The target is a haloacid dehalogenase superfamily protein from Archaeoglobales, and the sequence used here may be just one domain of it. The site is a patch of helix and loop where leucines and prolines lie among charged side chains. The designs are helical minibinders of 63 residues. All structures here are predictions, and effects on binding are computed from them rather than measured.

Target sequence: MASNRRIKAVIFDLDNTLVDFVEAKIKACRAVVEKAGCGDANELLRYFLRQRHGFESHYNIADYLRDRGVYDDELYKECCEIYERVKLESVRVYEGIREVLEKLRQNYRLAVVTDAENGHAISRLEKAGLLNFFDVIVSADMTGKRKPEPNSLLLALRKLNVSPEEAAIVGDSLRRDIEAGKRLGMLTIYAAYGDRNFFESRKGEADFVARKPEDVLNILNPTQ

Starting design: SIEEEKRRKEIRLRTLQAAAASNIKKAKKLKDGEKRQEILEDIDFTIRLIKKTINELKAMDAQ

Folding the sequences together gives this model.
């Protein structure tokens, strides 16, 4: 149970843990399809999910435009700009997250560890109004490694000056966030509310499951 | 169980050792400066965690 540990810090993933980034990507894909004059948003979204170029690579847009027979350099440039602009404009905080962070900051140091690039991570946190909650923000480009590699979590733990067993990780990815936390011996909280691919049969892979943001408070704030 | 806790600490030890080794290689390729100093601080922190984990495993073996 969480009460058997002296937790001093909480480390959050950004996308699909603090902010609903899937919906933002869908809206951005829709805007690209409208500009290109062909296809549909879900089809474009599937290009990002192929694992060919990376989840945030614009090469997925290039492939889409080529496959639709409409590629040219100027359209590609415009689509990338529209994609990034609409994606950022559509960033929304999950209901309850701001209240969770407000209560947690009273007793815990807070950090973000994200596989996003630093400029994108900062922009999303600023747009969401969440930047000032966090003492430490680590992006993947700061370490050159992505979760489940331990490097970004270790950097965050160093800057927070806590050991892994004194920290909790909250994230929506069992493969990335929970695995990284488990390898280091951190308390793991699976943000199921942010994982659209969640299957009930996998609920036991983390120490705790948060089905809504408020569950994080219940897990970390037990009566002692 | 004690056996399961010991196994998790062994996994953590191997994870930390691999992370330290990776950062040591990176530091050897960097010229002196702020980036290299940051990596050296990461290595130092990771080594302290390695030492702590080794001591915990030794304490469990003494029981």
């Amino acid at each position: 149970m969480a009460s058997n540990r002296r937790i001093k810090a909480v480390i959050f993933d950004l996308d699909n843990t603090l902010v609903d980034f899937v919906e933002a990507k869908i809206k951005a894909c829709r805007a690209v399809v409208e500009k290109a004059g062909c296809g549909d948003a879900n089809e474009l979204l599937r290009y990002f999910l192929r694992q060919r170029h990376g989840f945030e690579s614009h090469y997925n847009i290039a492939d889409y435009l080529r496959d639709r027979g409409v590629y040219d350099d100027e359209l590609y440039k415009e689509c990338c700009e529209i994609y990034e602009r609409v994606k950022l404009e559509s960033v929304r905080v999950y209901e309850g997250i701001r209240e969770v962070l407000e209560k947690l900051r009273q007793n815990y140091r807070l950090a973000v560890v994200t596989d996003a690039e630093n400029g994108h991570a900062i922009s999303r946190l600023e747009k969401a109004g969440l930047l000032n909650f966090f003492d430490v923000i680590v992006s993947a480009d700061m370490t050159g490694k992505r979760k489940p590699e331990p490097n970004s979590l270790l950097l965050a733990l160093r800057k927070l000056n806590v050991s892994p067993e004194e920290a909790a990780i909250v994230g929506d990815s069992l493969r990335r966030d929970i695995e990284a936390g488990k390898r280091l011996g951190m308390l793991t909280i699976y943000a199921a509310y942010g994982d659209r691919n969640f299957f009930e049969s996998r609920k036991g892979e983390a120490d705790f499951v948060a089905r809504k943001p408020e569950d994080v408070l219940n897990i970390l704030n037990p009566t002692q | 169980s004690i056996e399961e806790e010991k196994r998790r600490k062994e996994i953590r030890l191997r994870t930390l050792q691999a992370a330290a080794a990776s950062n040591i290689k990176k530091a050897k390729k960097l010229k002196d400066g702020e980036k290299r100093q940051e990596i050296l601080e990461d290595i130092d922190f990771t080594i302290r965690l390695i030492k702590k984990t080794i001591n915990e495993l030794k304490a469990m073996d003494a029981q």

On the target, the site includes Pro150, Leu154, Leu155, Leu157 and Arg158, a loop from Val162 to Glu165, and Arg183 and Leu184 in another helix. Each variant is compared with its parent, the best design up to that point. Changes are always to the binder, and the residues they contact belong to the target.

The first variant changes Asp42 to Asn and Lys52 to Leu, both in the binder's second helix. Asp42 forms a salt bridge with Arg158, and Lys52 forms one with Glu165. Predicted affinity is far lower. The variant cannot be placed reliably on the target, so its contacts are unknown. Giving up two charge pairs at once may be too costly, but the changes cannot be judged separately.

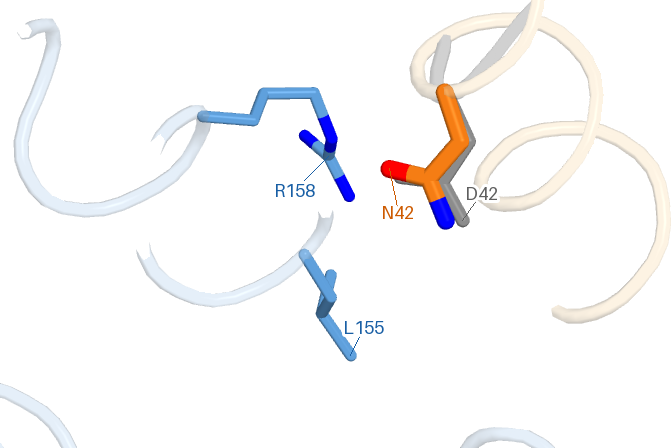
Asp42 to Asn, laid onto the parent's pose near target Leu155 and Arg158, with the old side chain gray, the new one orange and target residues blue. Here and below, any dashes link polar atoms that lie close in one sampled model; the discussion ignores those that don't recur across predictions.

Leu49 to Ile alters a second-helix residue that rests against Ser163 and Pro164. The change is predicted to weaken binding. Ile49 keeps Pro164 but loses Ser163. Isoleucine branches closer to the backbone than leucine, which probably makes it a poorer fit for this loop.

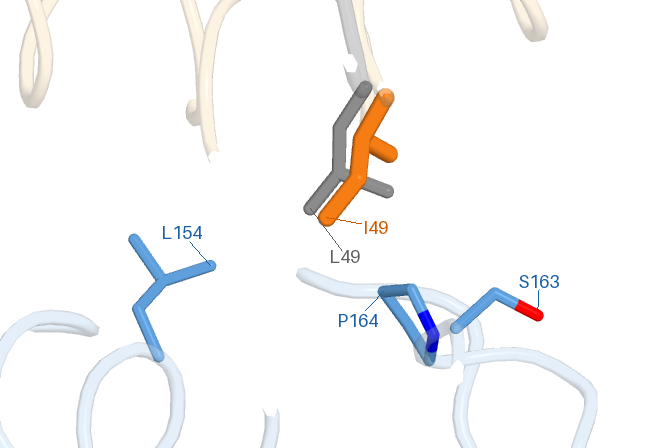
Leu49 to Ile, with target Leu154, Ser163 and Pro164.

Next, Lys26 to Arg is paired with Phe45 to Pro. Lys26, in the first helix, hydrogen-bonds to the backbone of Thr143, while Phe45, in the second, lies against Leu157 and Arg158. The variant underperforms badly in silico and has no dependable binding pose. Proline is the likelier cause, since it removes the aromatic ring and tends to disrupt a helix, though neither change is tested alone.

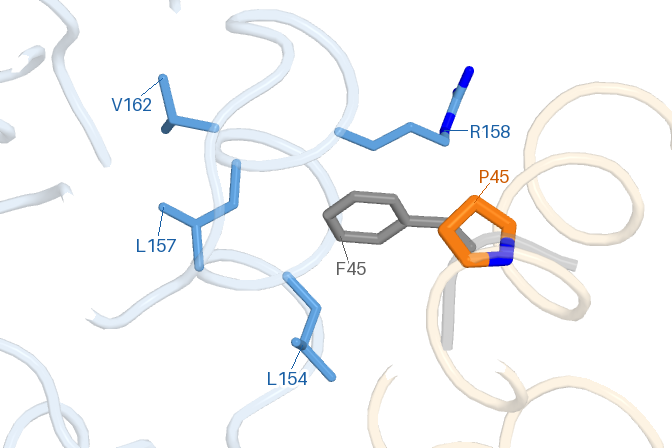
Phe45 to Pro, with target Leu154, Leu157, Arg158 and Val162.

Glu41 to Gly affects a second-helix residue that both lies along Arg158 and forms a salt bridge with it. This is expected to hurt. Gly41 makes almost no contact with the arginine. The likely cost is the missing side chain, perhaps compounded by glycine's tendency to loosen helices.

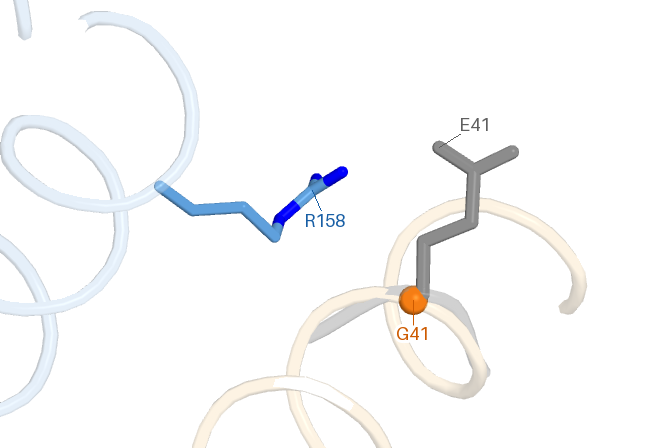
Glu41 to Gly, beside target Arg158.

In the first helix, Arg12 to Ile replaces a residue that pairs with Glu165 and leans on Leu184. Predicted affinity is about the same, and the parent stays. Ile12 gives up the salt bridge but touches both Leu184 and Gly185, so nonpolar contact may make up for the lost charge pair.

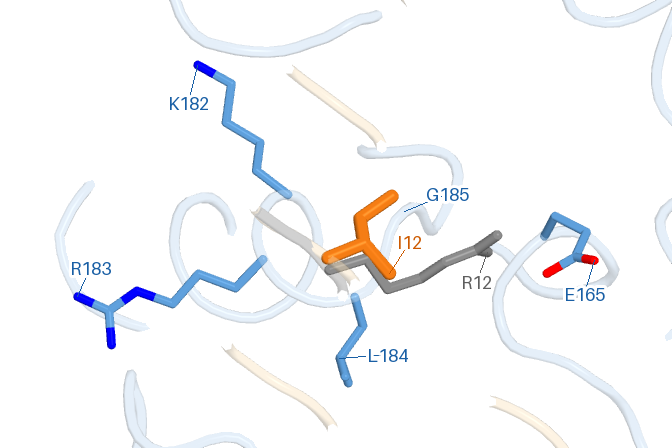
Arg12 to Ile, with target Glu165 and Lys182 through Gly185.

Glu38 to Thr comes together with Leu49 to Thr. Glu38, in the second helix, forms salt bridges with Arg158 and Lys159, and Leu49 covers Ser163 and Pro164. The pair is predicted to weaken binding greatly, and the binder's position on the target becomes uncertain. Threonine branches early, like the isoleucine tried at 49, and is smaller and more polar. That may explain the result, although the change at 38 could contribute.

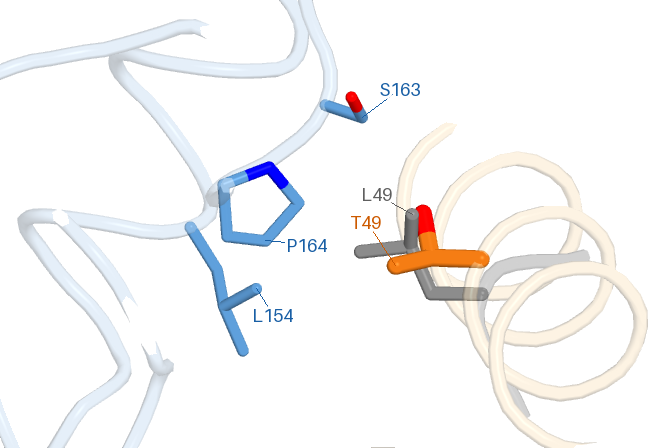
Leu49 to Thr, with target Leu154, Ser163 and Pro164.

Phe45 to Trp enlarges the ring that sits on Leu157 and Arg158. Predicted affinity is lower. Trp45 keeps both partners and also reaches Asn161 and Val162, so the contacts alone do not explain the drop. The larger ring may simply sit less comfortably.

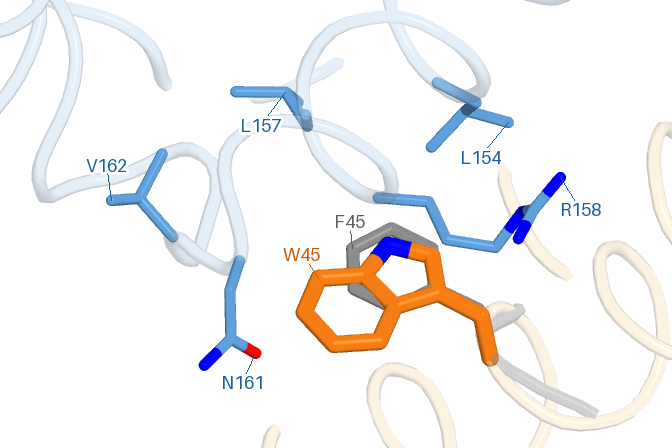
Phe45 to Trp, with target Leu154, Leu157, Arg158, Asn161 and Val162.

Asp42 to Leu puts a nonpolar side chain in place of one that pairs with Arg158. This variant outperforms the starting design in silico and becomes the parent. Leu42 nestles against Leu154, Leu155 and Arg158, while the binder's Glu38 loses its salt bridges to Arg158 and Lys159. Covering the target's leucines appears to be worth more than all these charge pairs.

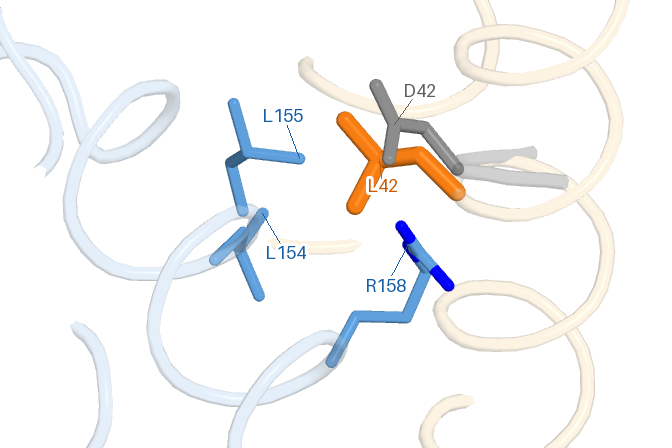
Asp42 to Leu, with target Leu154, Leu155 and Arg158.

Lys52 to Arg keeps the positive charge opposite Glu165. Predicted binding is essentially unchanged, so lysine is retained. Arg52 preserves the salt bridge and adds a hydrogen bond to Ser163. That bond may add little because water can satisfy the same groups.

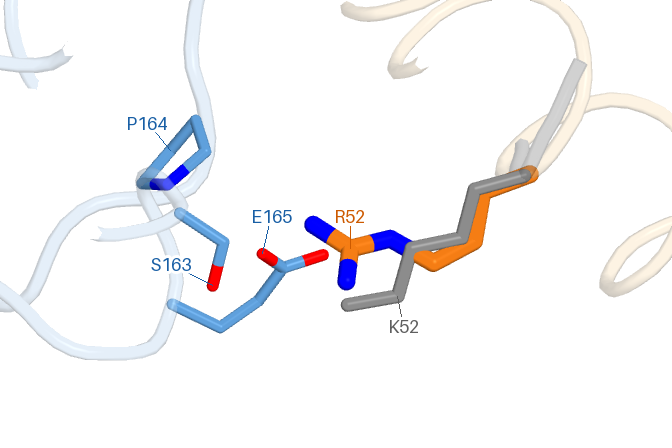
Lys52 to Arg, with target Ser163, Pro164 and Glu165.

Another variant combines Ser22 to His with Glu41 to Arg. Ser22, in the first helix, only grazes Lys145, whereas Glu41 is paired with Arg158. Together the changes are expected to hurt substantially. His22 now rests on Lys145, and Arg41 lies against Arg158, bringing two positive charges together. Repulsion is a plausible cause, but an effect of the histidine cannot be excluded.

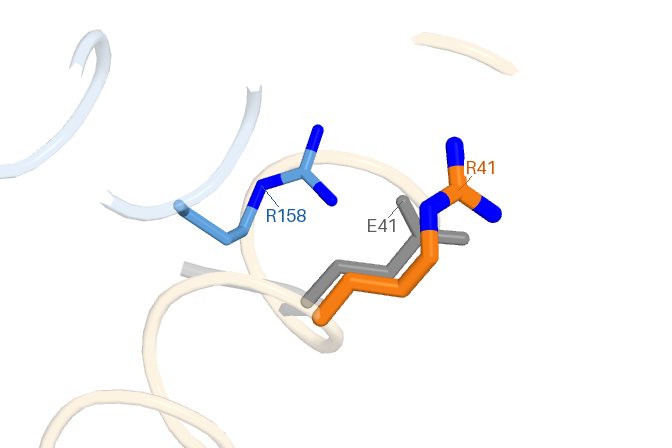
Glu41 to Arg, beside target Arg158.

Phe45 to Trp is then combined with Glu56 to Val. Phe45 contacts Leu157 and Arg158, and Glu56, farther along the second helix, sits near the like-charged Glu165. Predicted affinity is much lower. Trp45 touches Arg158, Asn161 and Val162 but no longer Leu157, Val56 has no consistent partner, and the binder's Arg12 picks up Pro164. The ring seems to shift off the leucine, and valine's low helix preference may add to the cost.

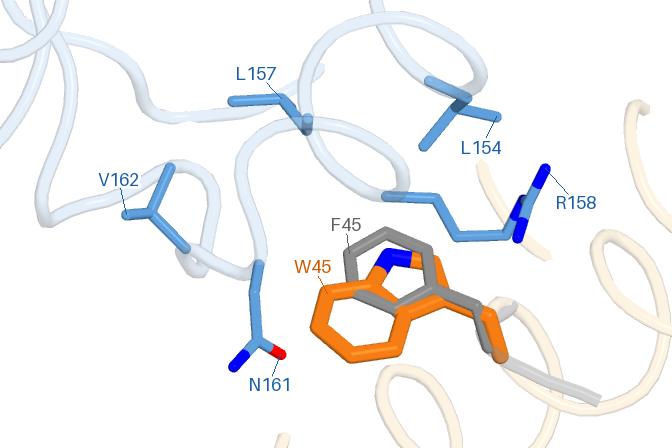
Phe45 to Trp, with target Leu154, Leu157, Arg158, Asn161 and Val162.

Arg12 to Gln and Ala19 to Val both fall in the first helix. Arg12 engages Glu165 and Leu184, while Ala19 hardly reaches Pro150 and Leu154. The pair is predicted to strengthen binding, and both changes join Leu42 in the new parent. Gln12 still lies on Leu184 and hydrogen-bonds to its backbone and to Glu165, and Val19 meets Leu154. Elsewhere on the binder, Lys9 gains a salt bridge with Glu165, Thr15 a hydrogen bond to the Arg183 backbone, and Phe45 a contact with Leu154. The binder seems to settle more snugly, though neither change can be credited alone.

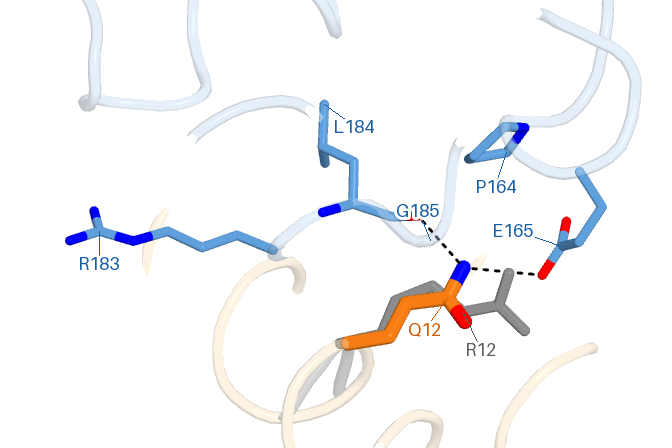
Arg12 to Gln, with target Pro164, Glu165, Arg183, Leu184 and Gly185.

Glu56 to Leu removes the negative charge near Glu165. The variant matches the parent in silico and is not kept. Leu56 finds no lasting contact, and the binder's Lys52 loses its salt bridge to Glu165. Any relief from repulsion may be small, or offset by that loss.

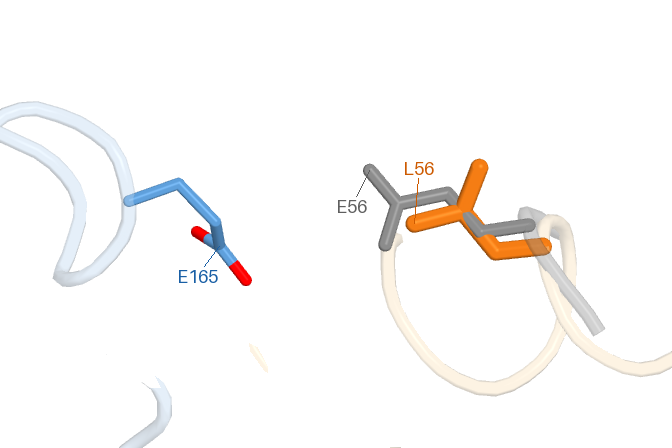
Glu56 to Leu, near target Glu165.

Ile11 to Asp places a negative charge at a first-helix position that just brushes Arg183. This is expected neither to help nor to hurt, so Ile11 stays. Asp11 forms no stable contact, and the binder's Thr15 loses its hydrogen bond to the Arg183 backbone. Position 11 is probably too peripheral to hold a salt bridge.

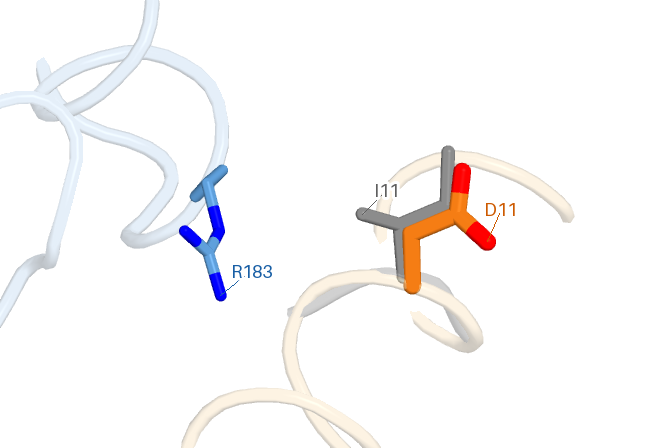
Ile11 to Asp, near target Arg183.

Gln12 to Met is tried with Leu42 to Ser. Gln12 hydrogen-bonds to Glu165 and the Leu184 backbone, and Leu42 covers Leu154, Leu155 and Arg158. Predicted affinity falls sharply. Met12 touches Pro164 and Leu184 without those hydrogen bonds, and Ser42 only hydrogen-bonds to Arg158. The binder's Glu38 regains its salt bridge with Arg158, but its Phe45 and Thr46 both lose Leu154. Uncovering the leucines is a likely cause, given the earlier result for Leu42, though Met12 may share the blame.

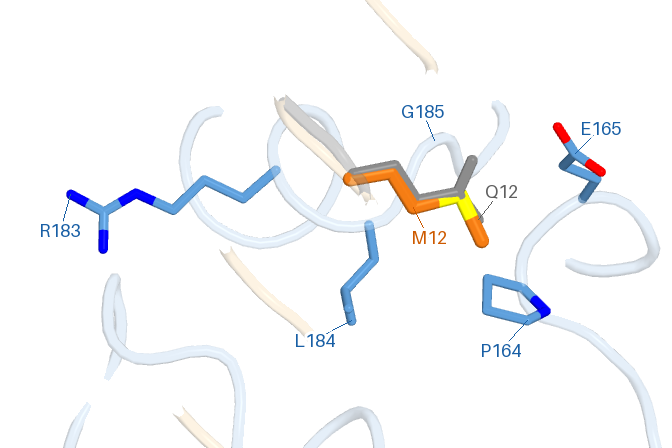
Gln12 to Met, with target Pro164, Glu165, Arg183, Leu184 and Gly185.

Phe45 to Trp is also paired with Glu56 to Pro. In this parent, Phe45 spans Leu154, Leu157 and Arg158, and Glu56 remains near Glu165. The variant underperforms in silico. Trp45 keeps all three partners, Pro56 has no regular contact, and the binder's Lys52 loses its salt bridge. The result fits the earlier tryptophan variants, but proline may also disturb the helix.

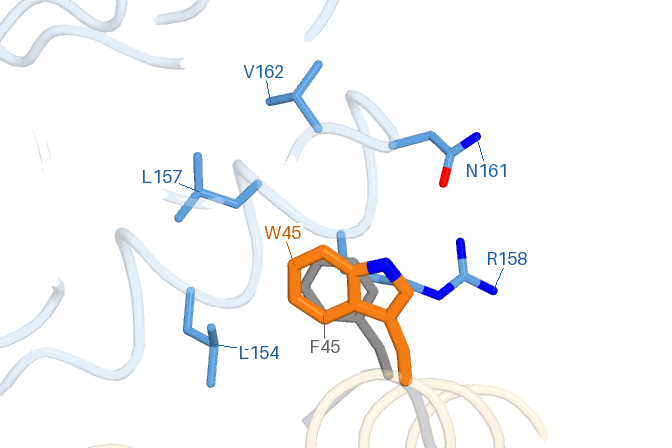
Phe45 to Trp, with target Leu154, Leu157, Arg158, Asn161 and Val162.

Glu41 to Tyr puts an aromatic ring in place of the acid paired with Arg158. Predicted affinity holds roughly level, and the parent is retained. Tyr41 lies against Arg158, and the binder's Glu38 takes over the salt bridge. Set beside the glycine result, this suggests that position 41 benefits from a side chain that reaches the arginine, but that it need not be acidic.

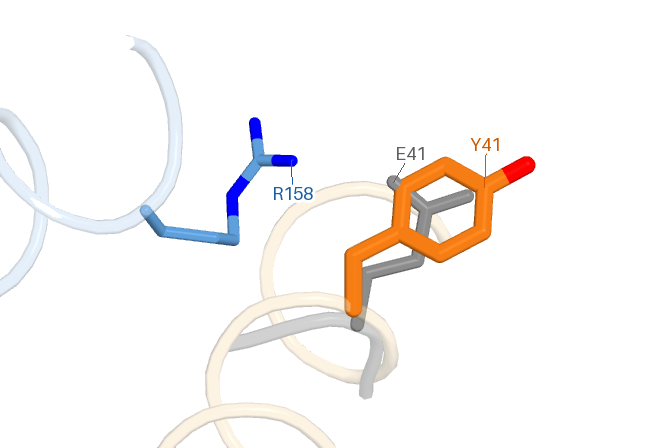
Glu41 to Tyr, beside target Arg158.

The best design overall carries Arg12 to Gln, Ala19 to Val and Asp42 to Leu. Its predicted affinity is far higher than that of the starting design, and its interface is modelled with confidence.

Final design: SIEEEKRRKEIQLRTLQAVAASNIKKAKKLKDGEKRQEILELIDFTIRLIKKTINELKAMDAQ

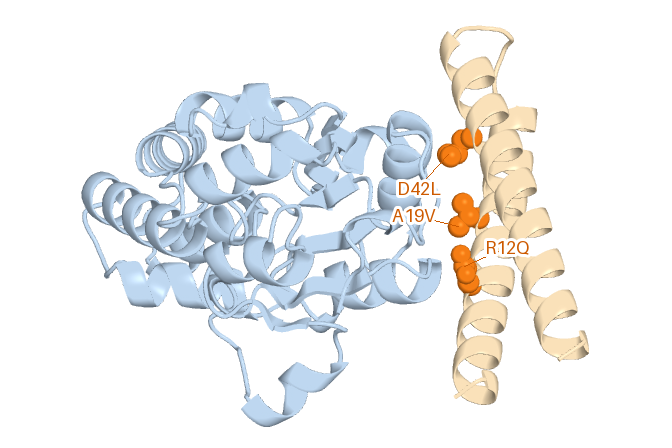
The final complex, with the target pale blue, the binder pale orange and side chains that differ from the start as orange spheres.

The predictions favor a nonpolar center built around the target's Leu154, which the binder's Val19, Leu42, Phe45 and Thr46 all touch. Leucine at 42 has the clearest support, since it is predicted to help on its own. Phenylalanine is preferred to tryptophan at 45, and leucine to isoleucine at 49, against the target's Ser163 and Pro164.

Around this center, the favored design uses Gln12, adopted together with Val19, to hydrogen-bond to the target's Glu165 and Leu184. Its Lys9 and Lys52 also face Glu165, and arginine serves equally well at 52. Position 41 takes glutamate or tyrosine against the target's Arg158, while the changes tried alone at 11 and 56 make little difference. The predictions argue against glycine at 41 and, less firmly because these come in pairs, against a positive charge at 41, small polar residues at 42 or 49, and proline within the second helix.